# A minibinder against a tetracycline repressor-like domain

The starting design is a 78-residue minibinder that lays helices 1 and 3 against its target, a tetracycline repressor-like C-terminal domain-containing protein from Actinomycetes. All structures and binding outcomes here are computed predictions, not assay results.

Target: MTRYLEALYHFLTRSHAGAAYRALLGEAQHDPEIAALLAGRDILGDTARAVVSRVAPGADPDRATGLLIGPMFFWVLSGRDPARLDPPDLARIFLAEVSPGKTACG

Starting design: MSKKEKKEKKADKRLRIKLILVYIHSQYLKYFMEDDPELREKFFSAIEEVSSRDLSDEEYLETLLDEFYDIMMAMVAQ

Modelled complex:
Amino acid sequence: MTRYLEALYHFLTRSHAGAAYRALLGEAQHDPEIAALLAGRDILGDTARAVVSRVAPGADPDRATGLLIGPMFFWVLSGRDPARLDPPDLARIFLAEVSPGKTACG
Amino acid sequence: MSKKEKKEKKADKRLRIKLILVYIHSQYLKYFMEDDPELREKFFSAIEEVSSRDLSDEEYLETLLDEFYDIMMAMVAQ
């Protein structure tokens, strides 16, 4: 889990391909053709969904995906300092939330 | 301004976006191939196989995109 989030973090924040992906997400907001191309094969979103389905099979995969990667995407896309993100801490928080013994944490 | 020029620019834009998506998929896979020789073998075998086909530029990119996506999905499902 932690290594997955660190790979995603470094891809999104340090790579030219990550910058291209973020730019395409922005374009998809007003370009239906780009939105359709991303919706068909969104490797970042779809891999996250597959990872959460494997790690937390009892959880709703769409909700759990948003919980896992949502804070990272929000920070990066909103122009906040990505250096303030802590992928190990995000992994720990996610795993605590989706643990089978934690069904009533409010 | 011409209808032909607008259609060509739209088709060129679509091809460029597919190229960028192939680049994004390959670079994301790179973060998982570093210590995984089997994944690296699948990646390059897919490129070789698709490159051996008689495909248009757009068909080539679309097929690579499908192959890289499928490789990643299979890997994370393990």

Binder helix 1 follows a largely nonpolar surface running from target Leu37 and Leu24 to Phe11 and Tyr4. Helix 3 covers the target from Arg41 to Arg54. Each mutant is made from, and compared with, the baseline: the best design so far, initially the starting design.

## Helix 1 and its neighbors

The first mutation is arginine 14 to alanine, at a residue that forms a salt bridge with target Glu33. Bearing this substitution, the binder is predicted to bind with about unchanged strength. Ala14 makes no steady contact, so the bridge appears dispensable.

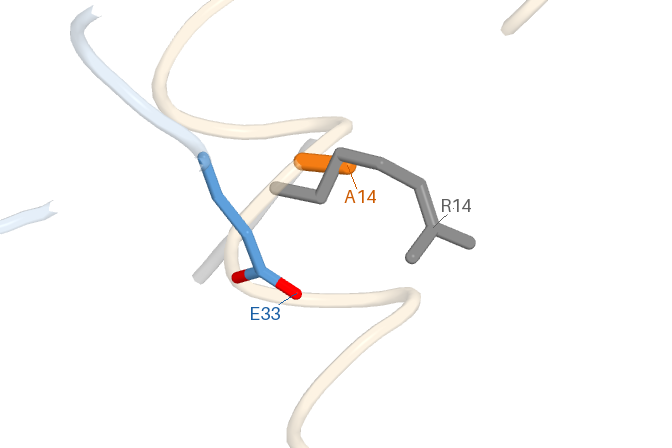
Arginine 14 to alanine near target Glu33, with the old side chain gray, the new one orange and target residues blue. In every panel, a dashed line is a polar contact in that particular model; the text counts only contacts that most of the models share.

Leucine 21 to isoleucine alters a residue resting against target Leu24. The modelled complex seems about as tightly bound. Ile21 meets target Leu37 and Leu38 instead, apparently trading one hydrophobic contact for others of similar worth.

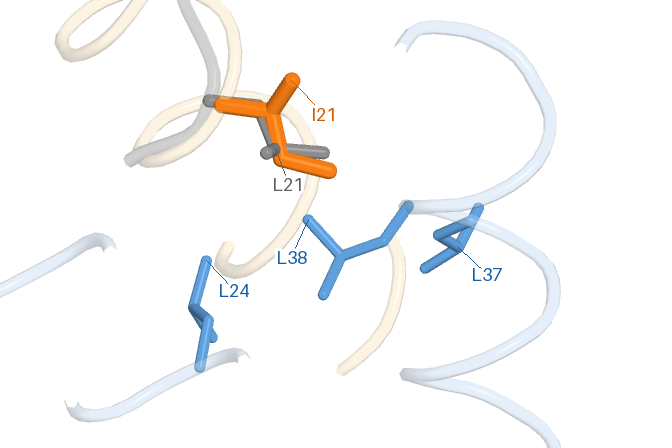
Leucine 21 to isoleucine, with target Leu24, Leu37 and Leu38.

Next come glutamine 27 to leucine, tyrosine 69 to aspartate and glutamine 78 to arginine. Gln27 touches target Ala17, and Gln78 grazes Arg54. Tyr69 lies against target Arg41, Ile43 and Asp46, hydrogen bonding to the last. Together the mutations are predicted to hinder binding, and the binder cannot be placed reliably. Asp69 might repel target Asp46, but no mutation is isolated.

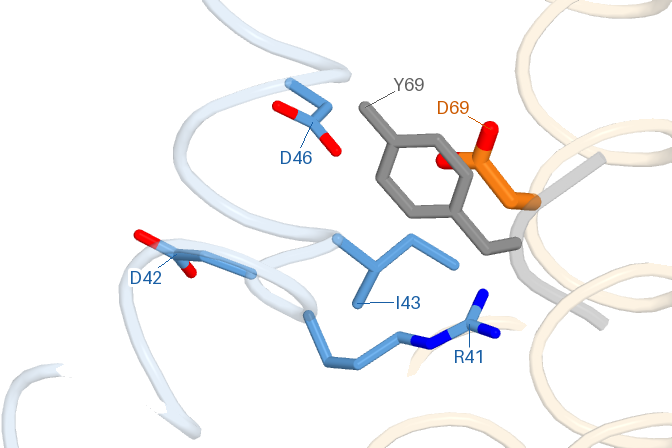
Tyrosine 69 to aspartate, with target Arg41, Asp42, Ile43 and Asp46.

Isoleucine 24 to phenylalanine changes a side chain nestled among target Ala17, Ala20 and Tyr21. It is a large loss for predicted binding. No dependable binding arrangement emerges; the rigid ring is probably too bulky for this site.

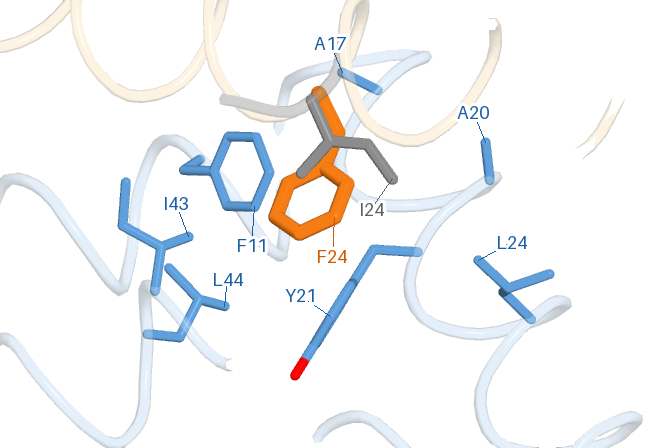
Isoleucine 24 to phenylalanine, with target residues including Ala17, Ala20 and Tyr21.

Another mutant combines tyrosine 23 to phenylalanine, tyrosine 31 to glutamate and alanine 77 to serine. Tyr23 contacts target Ala17, Tyr31 covers His10 and Phe11, and Ala77 brushes Arg54. The binder's expected strength of binding is about unchanged. Phe23 adds target His16, Glu31 keeps its partners while hydrogen bonding to His10, and Ser77 stays peripheral. These positions seem tolerant, though opposing effects could cancel.

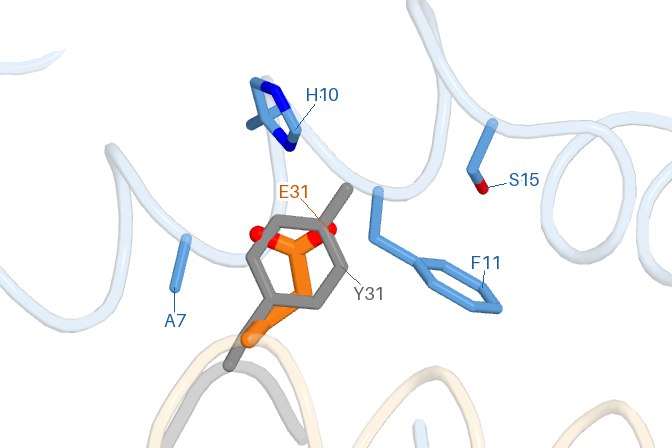
Tyrosine 31 to glutamate, with target Ala7, His10, Phe11 and Ser15.

Isoleucine 24 to phenylalanine returns, alongside lysine 13 to arginine and tyrosine 69 to phenylalanine. Besides the Ile24 and Tyr69 contacts above, this involves Lys13's salt bridge to target Asp31. The complex is predicted to be far more loosely bound, with no trustworthy placement. Phe24 alone does as much, so we learn little about its companions.

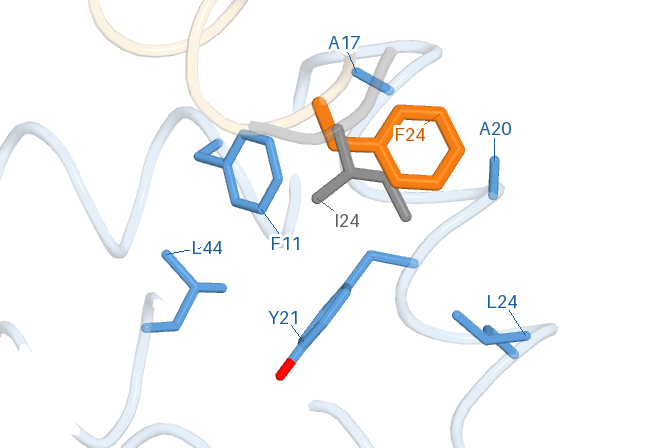
Isoleucine 24 to phenylalanine in the combined mutant, with target residues including Ala20, Tyr21 and Leu24.

## The middle of the interface

Tyrosine 28 to tryptophan alters a ring surrounded by target Leu8, Phe11, Ile43 and Leu44. For this binder, it greatly helps predicted binding, and the mutant becomes the baseline. Trp28 keeps those partners, reaches target Ala7 and Thr47, and hydrogen bonds to Thr47. The larger indole likely fills the hydrophobic pocket better while satisfying a polar group.

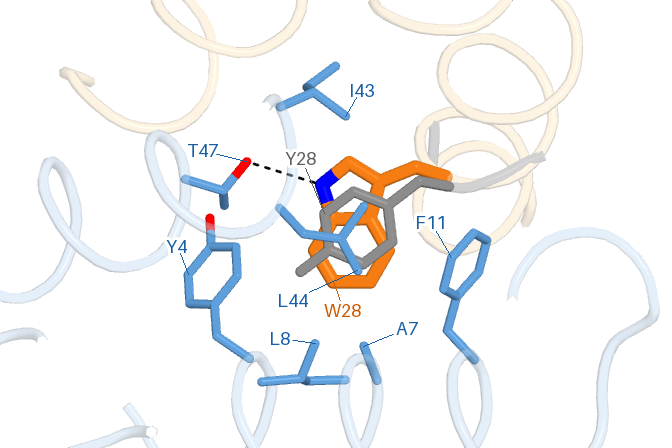
Tyrosine 28 to tryptophan, with target Tyr4, Ala7, Leu8, Phe11, Ile43, Leu44 and Thr47.

Isoleucine 24, now touching target Phe11, Ala20 and Tyr21, is mutated to lysine. This is a large loss for computed binding. Lys24 forms a salt bridge with target Asp42 and meets Phe11, Tyr21 and Leu44, but leaves Ala20. The bridge presumably cannot repay the cost of putting charge into a site suited to a compact hydrophobe.

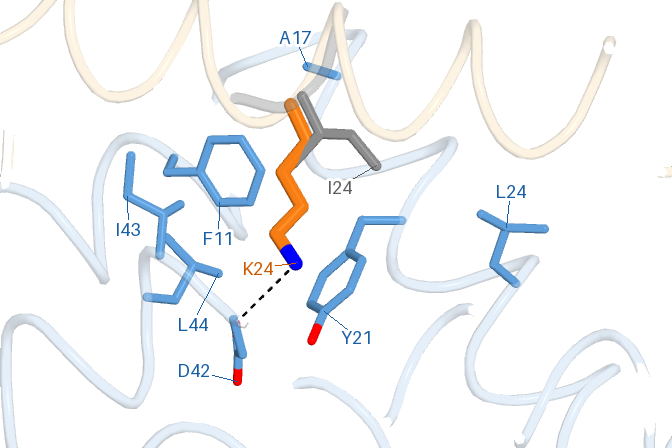
Isoleucine 24 to lysine, with target residues including Phe11, Tyr21, Asp42 and Leu44.

## Helix 3 and the flanking contacts

Valine 76 to tyrosine changes a residue that touches target Tyr4, Ala50 and Val51 and makes a backbone hydrogen bond with Arg54. The binder is predicted to bind less strongly. Tyr76 lies along target Thr47, Ala50, Val51 and Arg54, losing Tyr4 and the hydrogen bond. The ring may be too large for valine's place.

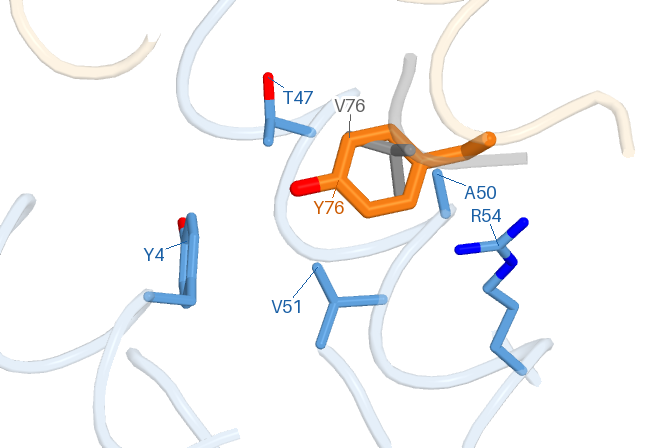
Valine 76 to tyrosine, with target Tyr4, Thr47, Ala50, Val51 and Arg54.

Consider lysine 13 to tyrosine, phenylalanine 32 to tyrosine and glutamine 78 to methionine together. Lys13 pairs with target Asp31 and touches Ile34, Phe32 contacts Tyr4 and Ala7, and Gln78 has a backbone hydrogen bond with Arg54. The modelled complex seems far more loosely bound. Tyr13 only hydrogen bonds to Asp31, Tyr32 adds a backbone hydrogen bond with target Arg3, and Met78 merely skims Arg54. Losing the salt bridge may contribute, but the effects are entangled.

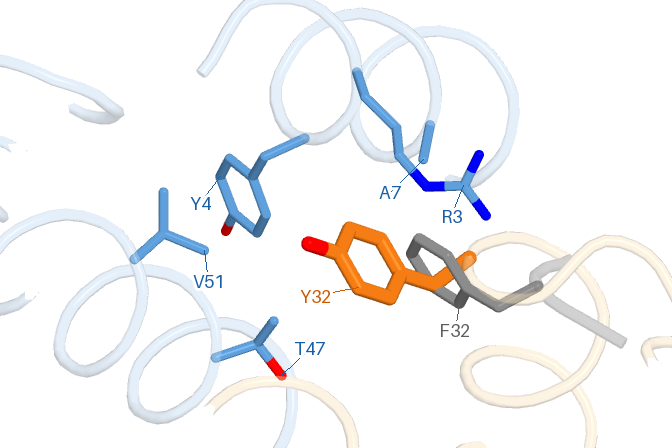
Phenylalanine 32 to tyrosine in the combined mutant, with target Arg3, Tyr4, Ala7, Thr47 and Val51.

Leucine 65 to tyrosine replaces a side chain leaning on target Arg41. It is expected to hinder binding. Tyr65 keeps that contact and hydrogen bonds to Arg41's backbone, while binder His25 loses touch with Arg41. The bulkier ring may disturb the local packing.

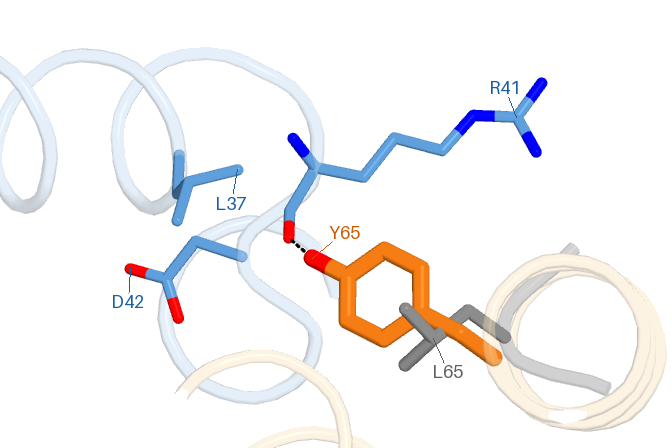
Leucine 65 to tyrosine, with target Leu37, Arg41 and Asp42.

Histidine 25 to alanine trims a residue touching target Arg41 and Ile43. In the prediction, this is roughly binding-neutral. Ala25 retains Ile43, while binder Tyr69 picks up Arg41 and a hydrogen bond to the backbone of target Asp42, perhaps compensating.

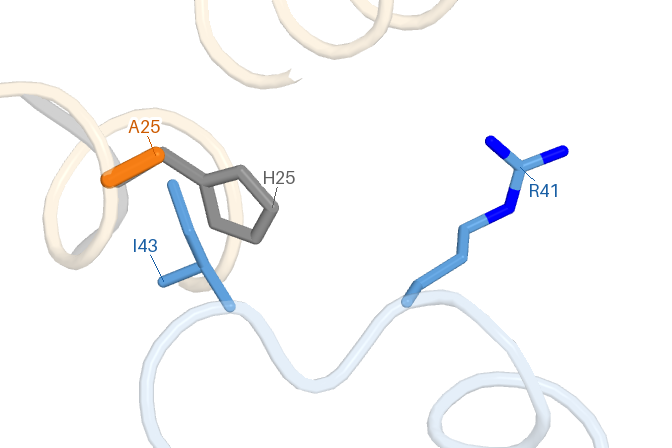
Histidine 25 to alanine, with target Arg41 and Ile43.

Arginine 14 to leucine revisits the salt bridge with target Glu33; in this baseline the arginine also touches Leu37. The binder is predicted to bind about as strongly as before. Leu14 rests against Glu33, and binder Lys10 takes over the bridge. Again, position 14 appears not to need a charge.

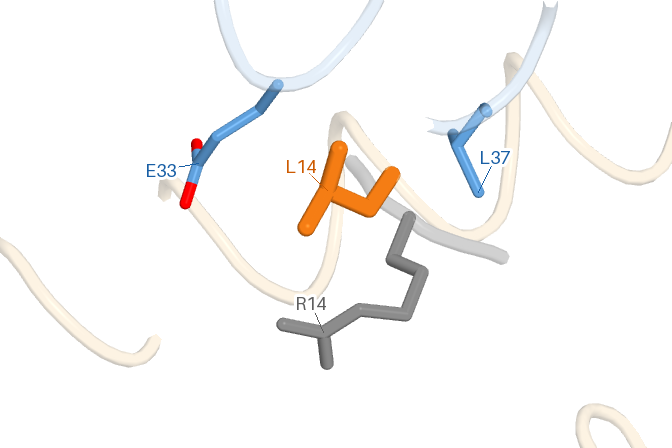
Arginine 14 to leucine, with target Glu33 and Leu37.

## Helix 1 from end to end

Phenylalanine 32 to tyrosine is now made alone, at the ring contacting target Tyr4 and Ala7. The computed complex seems more loosely bound. Tyr32 keeps only Ala7, and its hydroxyl may suit this spot poorly. The drop is smaller than in the earlier combination, suggesting that the changes at 13 and 78 added to that loss.

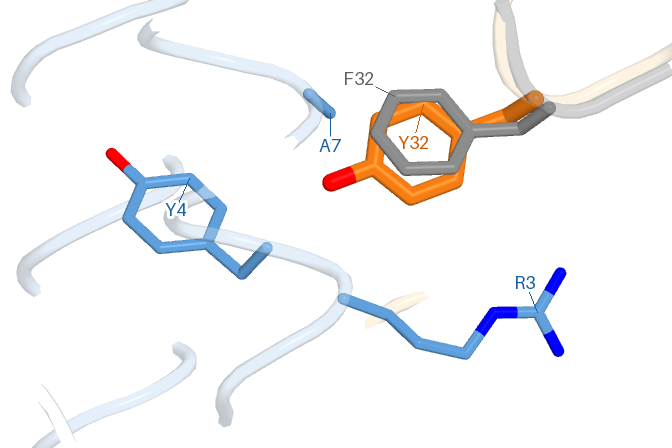
Phenylalanine 32 to tyrosine, with target Arg3, Tyr4 and Ala7.

Isoleucine 17 to methionine comes with histidine 25 to asparagine and methionine 73 to serine. Ile17 sits among target Leu24, Ile34 and Leu37, His25 touches Arg41 and Ile43, and Met73 covers Asp46 and Thr47. The set strongly hinders predicted binding. Met17 swaps Leu37 for target Glu27, Asn25 keeps Ile43 and hydrogen bonds to Arg41's backbone, and Ser73 has no lasting contact. Since position 25 tolerates alanine, lost packing at 17 or 73 is a plausible but untested cause.

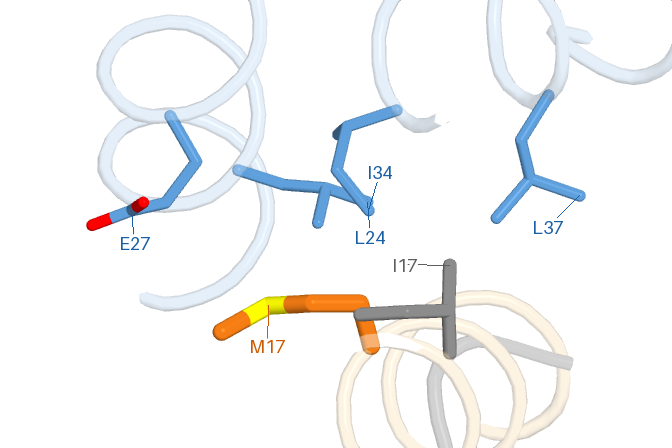
Isoleucine 17 to methionine, with target Leu24, Glu27, Ile34 and Leu37.

Tyrosine 31 to tryptophan enlarges a ring lying on target Ala7, His10 and Phe11. By computation it is about binding-neutral. Trp31 keeps Ala7 and His10 but leaves Phe11, so the extra bulk seems to find no pocket to fill.

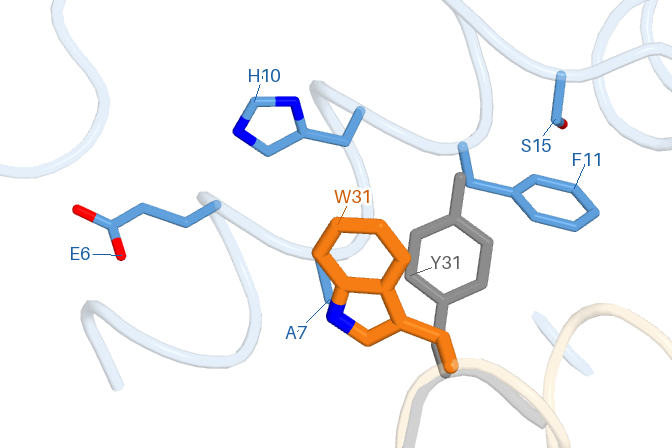
Tyrosine 31 to tryptophan, with target Glu6, Ala7, His10, Phe11 and Ser15.

Glutamine 27 to glutamate is combined with phenylalanine 32 to leucine and alanine 77 to arginine. Gln27 touches target Ala17, Phe32 contacts Tyr4 and Ala7, and Ala77 brushes Arg54. Bearing these substitutions, the binder is predicted to bind more strongly, and all are kept. Glu27 stays on Ala17, Leu32 only grazes target Thr47, and Arg77 remains marginal. Binder Trp28 gains target Tyr4, but it does so in weaker mutants too. The contacts do not explain the gain, and no single mutation can be credited.

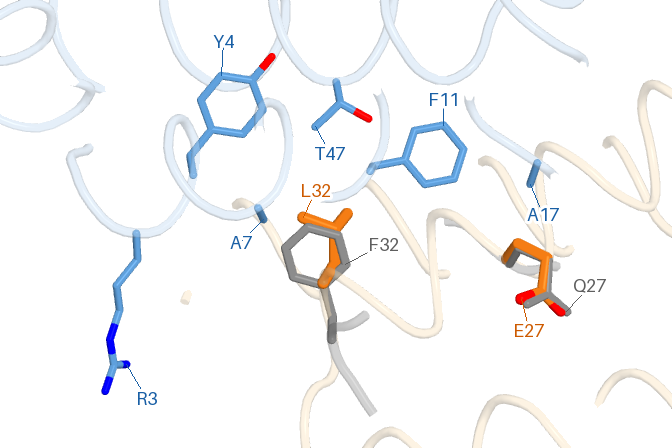
Glutamine 27 to glutamate and phenylalanine 32 to leucine, with target Arg3, Tyr4, Ala7, Phe11, Ala17 and Thr47.

## The whole interface

This last mutant is the best overall, carrying Glu27, Trp28, Leu32 and Arg77. Its interface is confidently modelled, and its predicted binding far exceeds that of the starting design.

Final design: MSKKEKKEKKADKRLRIKLILVYIHSEWLKYLMEDDPELREKFFSAIEEVSSRDLSDEEYLETLLDEFYDIMMAMVRQ

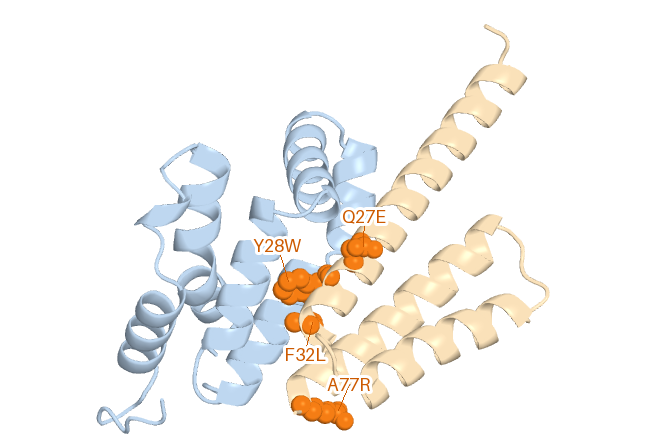
The final complex, with the target pale blue, the binder pale orange and side chains that differ from the start as orange spheres.

The predictions favor an interface built on binder positions 24 and 28. Position 28 wants tryptophan, large enough to fill the pocket around target Leu8, Phe11, Ile43 and Leu44 and able to hydrogen bond with Thr47. Position 24 wants a compact hydrophobe such as isoleucine against target Ala20 and Tyr21, rather than phenylalanine or lysine.

Around them, the predictions favor modest aliphatic side chains: Leu65 at target Arg41, Val76 at Ala50 and Val51, and Leu32 within its tested combination. Avoid tyrosine at these positions. Binder Lys13, Ile17, Tyr69 and Met73 are prudent to keep, though they were changed only in groups, while positions 14, 21, 25 and 31 allow some freedom. On this target, a new polar contact appears to be a poor trade for a snug hydrophobic fit.